The target is the bacterial DNA gyrase subunit B protein.

Target sequence: MKPLLFVITLVFAYPSYAIDFEKYKYVIITENECENIVSAIEKFEMLREYENLKAPNKQHNKCGIRYDGKLGCISITESSEALEENISFFENDPKWNSIATAMWNDCGVEYFGFERESISFE

Starting minibinder sequence: SPFSDDELIEIVEVVQEEMGLSDAEAEQLLEIAREAAAKMPPSNGEDEGALEVAMMRYLREQMAQIRAAQ

Predicted structure:
Amino acid sequence: MKPLLFVITLVFAYPSYAIDFEKYKYVIITENECENIVSAIEKFEMLREYENLKAPNKQHNKCGIRYDGKLGCISITESSEALEENISFFENDPKWNSIATAMWNDCGVEYFGFERESISFE
Amino acid sequence: SPFSDDELIEIVEVVQEEMGLSDAEAEQLLEIAREAAAKMPPSNGEDEGALEVAMMRYLREQMAQIRAAQ
Repeated sequence: MKPLLFVITLVFAYPSYAIDFEKYKYVIITENECENIVSAIEKFEMLREYENLKAPNKQHNKCGIRYDGKLGCISITESSEALEENISFFENDPKWNSIATAMWNDCGVEYFGFERESISFE
Repeated sequence: SPFSDDELIEIVEVVQEEMGLSDAEAEQLLEIAREAAAKMPPSNGEDEGALEVAMMRYLREQMAQIRAAQ
């Protein structure tokens, strides 16, 4: 009898915020050169929280440091249309632009490039 | 205060959805938000988005503390 496996299963009683891939089917993956990447990620977290407060459509975003030192970001939405509606909403929002500009300045750019990968699960 | 009452309501509604707050908990959190906002100096416009995020973070922490004390 192996009691060790029993103890491990009890530790996972914490709540989970798993993404529902039956609903969230559109993924964007980006990478950008970024001079002050640690500071940029801090500003990205502020931008993500602002987006969660305001966005017309829910999105799951996260950025991190790639193996090559670039800033890597993932965005997941219900559809490409949901993402485009969010982008259009924030383009005209001066509060969003203020946070985003501070993040871009950390990366040494005026704005992030448009190069991205997209994956649709349907 | 850098926040209108409508903005505070919007922030509390988002926190209510995120944390599964009851209407009573949301009402309590809104009063906390109003009290905190009343102590804040007027914004210069450039920091308003960051202030909304800061308020949202503060309210999450306050509600977590209230629930932990029950």

Every structure and verdict on binding here comes from a computed prediction of the interface, not from measurement.

The first design makes the change A50D in the binder's third helix, where alanine lightly brushes the target's M46 and I99. The modelled interface deteriorates relative to the start, and the binder can no longer be placed reliably. A carboxylate is probably costly to bury beside two hydrophobic side chains.

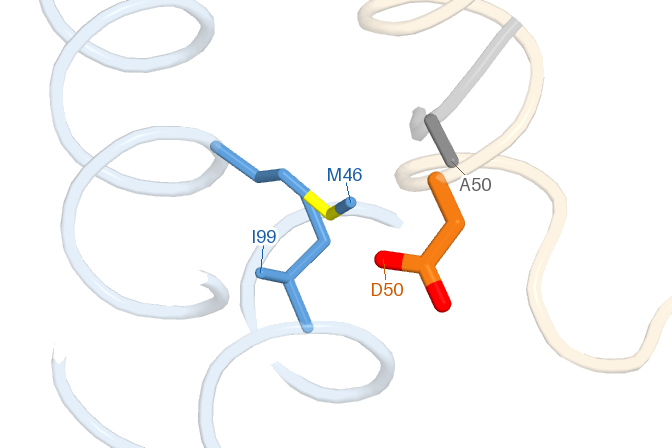
A50D, with the old side chain in gray, the new one in orange and target residues M46 and I99 in blue. The close-ups each come from a single predicted structure, whose polar contacts are dashed; the discussion ignores those that don't recur across predictions.

One position earlier, G49F replaces a binder glycine that grazes the target's Y50, K95 and I99. This is predicted to weaken binding, so the starting design remains the current lead. No dependable binding mode emerges, perhaps because the helix lies too close to the target here to admit a ring.

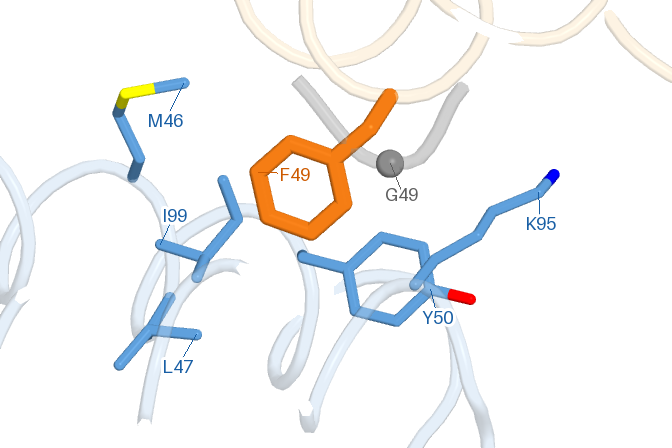
G49F beside target residues M46, L47, Y50, K95 and I99.

G49W puts tryptophan in place of the same glycine, near the target's Y50, K95 and I99. The modelled interface deteriorates, and glycine stays. The binder's placement is again uncertain, which fits a shortage of room.

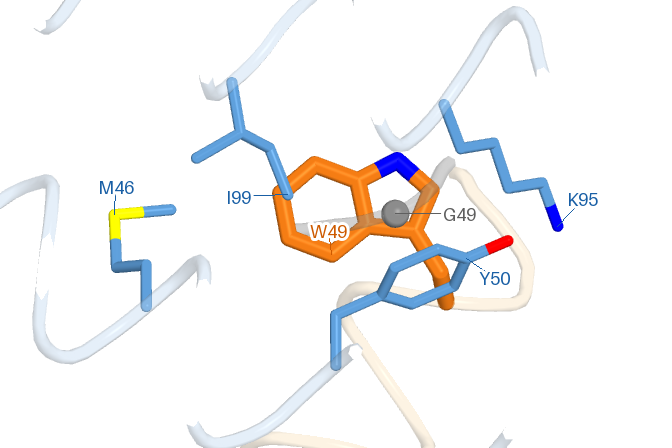
G49W beside target residues M46, Y50, K95 and I99.

Further along helix 3, E52T removes a binder glutamate that rests against the target's L53 and forms salt bridges with K54 and K95. The change is predicted to strengthen binding, and this design becomes the current lead. T52 sits against the target's Y50, and the backbone of binder G49 gains a hydrogen bond to target S98, although binder E48 loses its salt bridge to K95. The shorter side chain may let the helix settle in a way that outweighs the lost ion pairs.

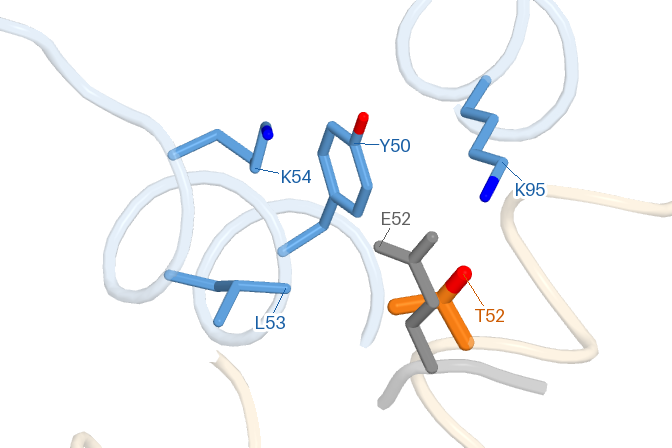
E52T with target residues Y50, L53, K54 and K95.

Next comes A50F, at the binder alanine that now just reaches the target's M46, S98 and I99. The modelled interface improves, and F50 is carried forward. Its ring lies against target K43, M46, I99 and A102, while binder E10 adds packing against target K54. Taken with the aspartate result, this suggests a largely hydrophobic patch that alanine leaves underfilled.

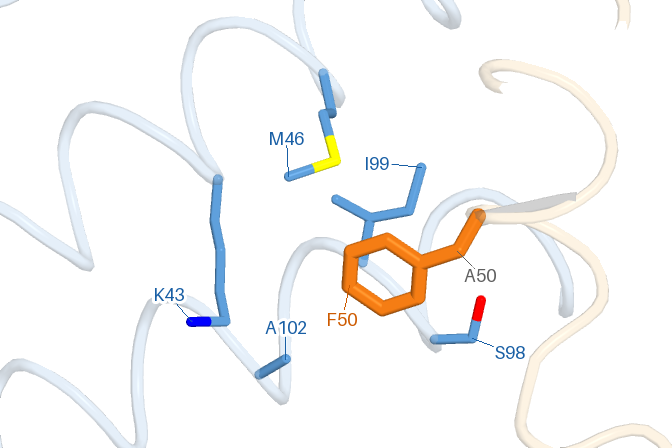
A50F among target residues K43, M46, S98, I99 and A102.

In the binder's first helix, E10W replaces a glutamate that lies against the target's L53 and K54 and pairs with the lysine's charge. Predicted binding weakens sharply, so E10 is retained. Tryptophan still contacts both residues but cannot make the salt bridge, implying that charge matters more than bulk here.

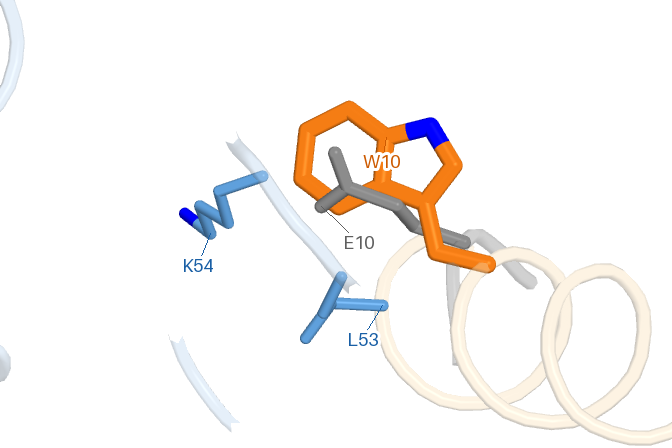
E10W with target residues L53 and K54.

P2Y alters the loop at the binder's N-terminus, where proline has no consistent contact with the target. The modelled interface is essentially unchanged, and the current lead stands. Tyrosine only skims the target's K95, probably too lightly to matter.

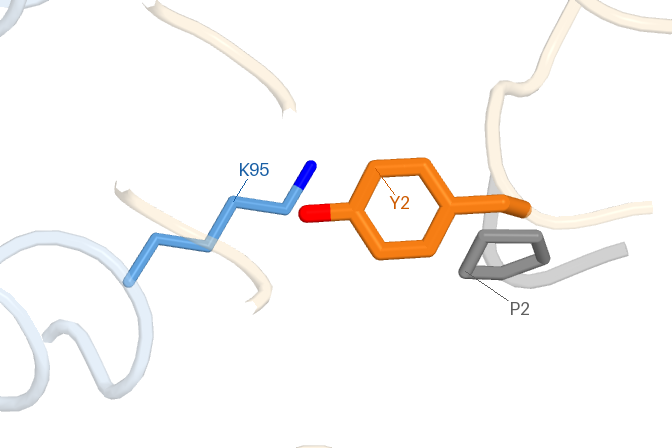
P2Y near target residue K95.

Back in helix 3, R57A truncates a binder arginine that lies along the target's E49 and forms a salt bridge with it. This is predicted to diminish binding greatly and is not kept. Alanine makes no lasting contact, and binder F50 also loses its packing against target K43. The arginine may therefore help seat this stretch of helix as well as complementing the acid.

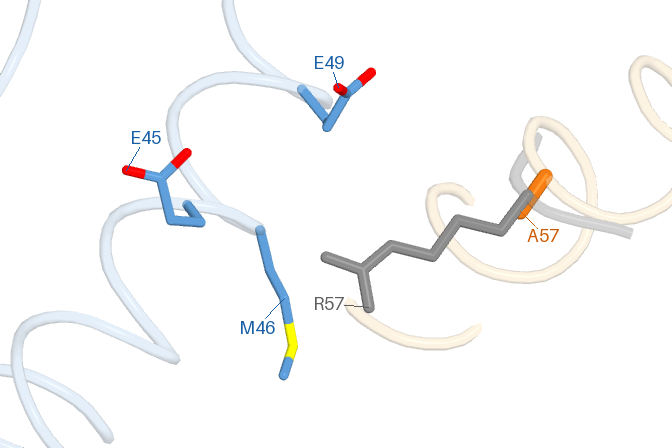
R57A with target residues E45, M46 and E49.

R57E reverses the charge of that same partner of the target's E49. The modelled interface deteriorates, and arginine stays. The new glutamate sits close to E49, where repulsion is likely, and binder F50 again loses target K43. The contacts do not explain why the setback is smaller than with alanine.

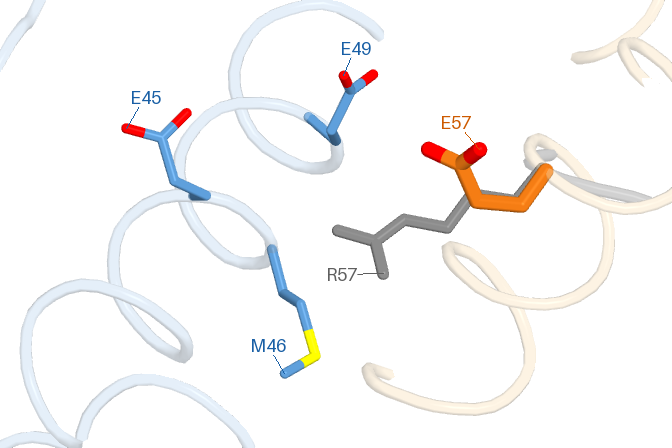
R57E with target residues E45, M46 and E49.

On binder helix 1, E7A removes a glutamate that forms a salt bridge with the target's K95. The modelled interface deteriorates markedly, so the change is dropped. Alanine holds no contact, and binder I11 comes away from target L53. With positions 48 and 52 no longer pairing with K95, E7 is plausibly an important tether to that lysine.

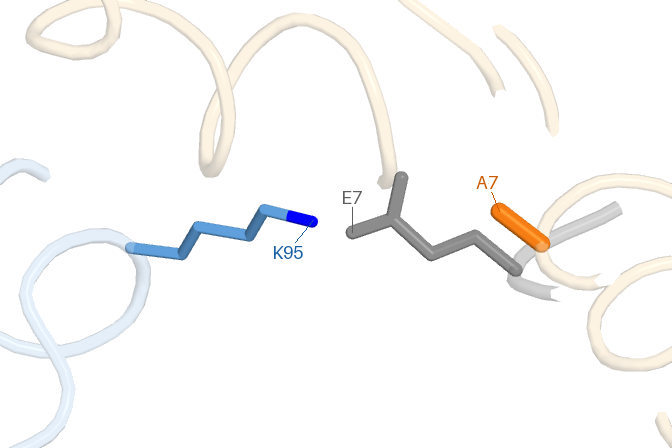
E7A with target residue K95.

E48D shortens an acid in the binder loop before helix 3, where glutamate leans on the target's K95. The change is predicted to boost binding and joins the current lead. D48 itself only grazes target K95 and S98, but its neighbour D47 now rests against target P94 and K95. The benefit seems indirect, perhaps arising from a better fit of the whole loop.

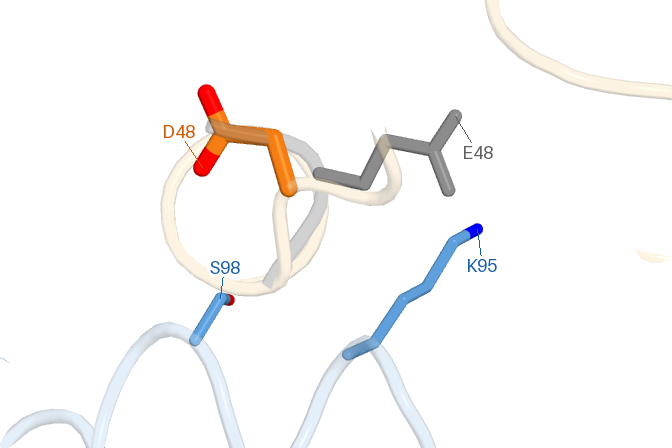
E48D with target residues K95 and S98.

G49D adds an acid at the binder glycine whose backbone now hydrogen-bonds to the target's S98. Binding is predicted to weaken severely, and G49 remains. As with both aromatic replacements, no reliable arrangement of the complex is found. Since side chains of such different chemistry all fare poorly, lack of space is the simplest inference.

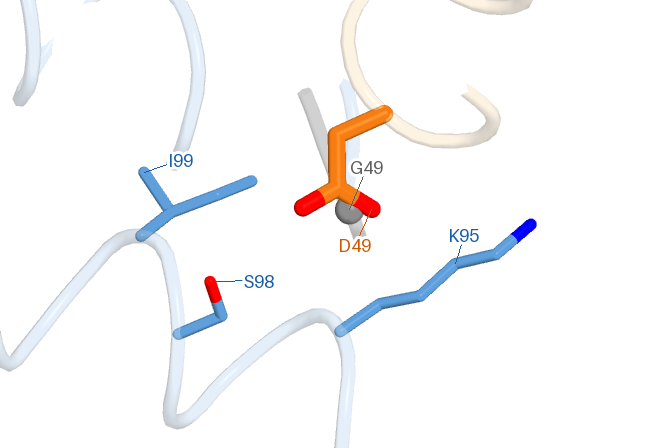
G49D beside target residues K95, S98 and I99.

In helix 1, V14H replaces a binder valine that contacts the target's L53. The modelled interface improves, making this design the current lead. Histidine reaches both N52 and L53 of the target, while binder M56 gains contact with target E49 and binder I11 loses L53. A modest polar ring may suit a spot where an amide adjoins a hydrophobic side chain.

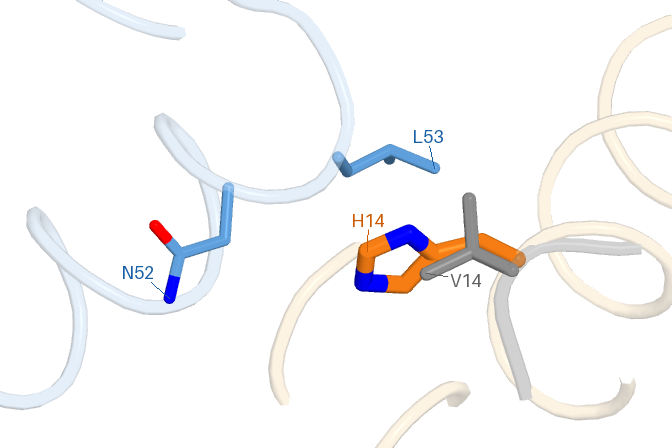
V14H with target residues N52 and L53.

H14W enlarges the binder ring that spans the target's N52 and L53. It is predicted to diminish binding, so histidine is kept. Tryptophan holds L53 but not N52, and binder D47 loses its packing against target K95. Valine also contacts only L53, so reaching both residues may be what distinguishes histidine.

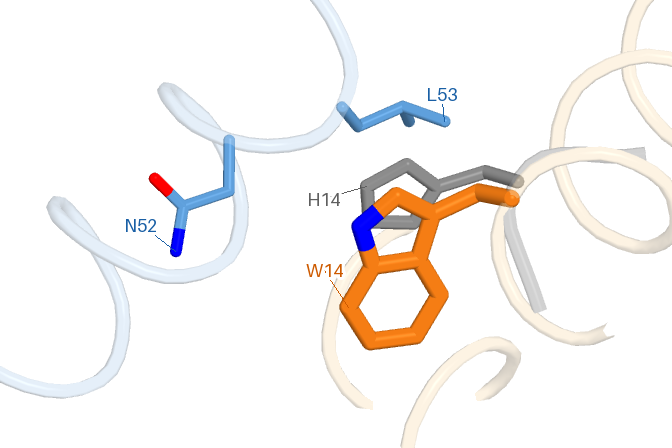
H14W with target residues N52 and L53.

In the binder loop, D47P replaces the aspartate lying against the target's P94 and K95. Predicted binding stays about level, and the current lead keeps D47. Proline touches the same two residues, suggesting that this contact depends more on shape than on charge.

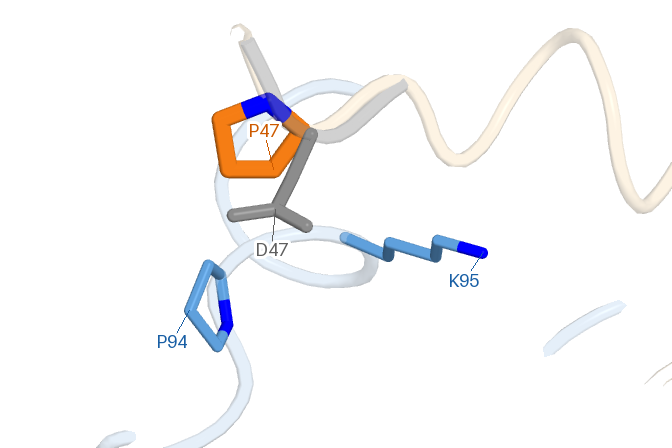
D47P with target residues P94 and K95.

R57K exchanges the binder arginine paired with the target's E49 for lysine. The modelled interface is about as good as before, and arginine is retained. Lysine has no persistent target contact, and binder E18 now lies near the like-charged E49, so the contacts do not account for the tolerance. Set against alanine and glutamate, it hints that positive charge in this area matters more than one particular salt bridge.

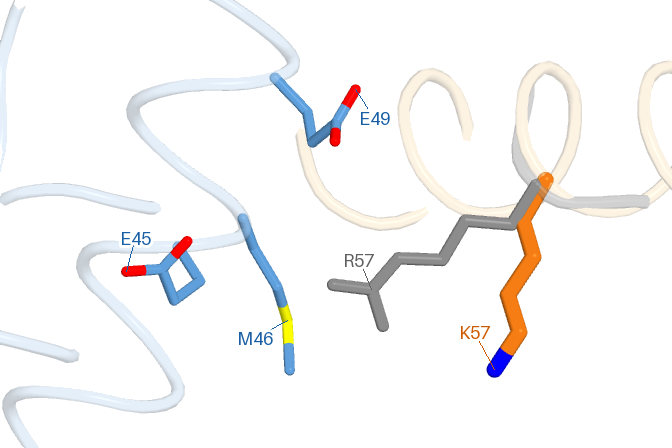
R57K with target residues E45, M46 and E49.

The best design overall combines V14H, E48D, A50F and E52T. Its interface is modelled with confidence, and it is predicted to bind far more strongly than the start.

Final sequence: SPFSDDELIEIVEHVQEEMGLSDAEAEQLLEIAREAAAKMPPSNGEDDGFLTVAMMRYLREQMAQIRAAQ

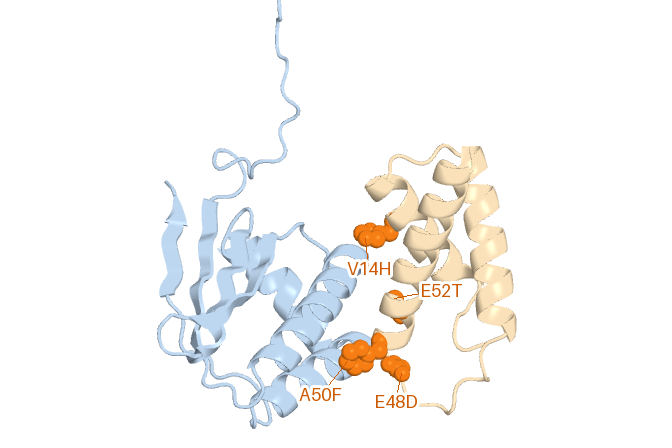
The final complex, with the target in pale blue, the binder in pale orange and the side chains that differ from the start as orange spheres.

The predictions favor a binder that lays helix 3 closely against the target's hydrophobic surface. That means glycine at 49, its backbone bonded to target S98, a phenylalanine at 50 covering target K43, M46, I99 and A102, and a compact threonine at 52 against target Y50. Binder V53 and M56 add hydrophobic packing, though neither is varied here.

Around this core, the predictions favor complementary charges: binder acids at 7 and 10 for target K95 and K54, and arginine or lysine at 57 near target E49, which also pairs with the untested binder R60. Histidine is preferred at binder position 14 and aspartate at 48, while 47 accepts either aspartate or proline. The changes to avoid in the binder are bulk or an acid at 49, an acid at 50, tryptophan at 14, and loss of the charges at 7, 10 or 57.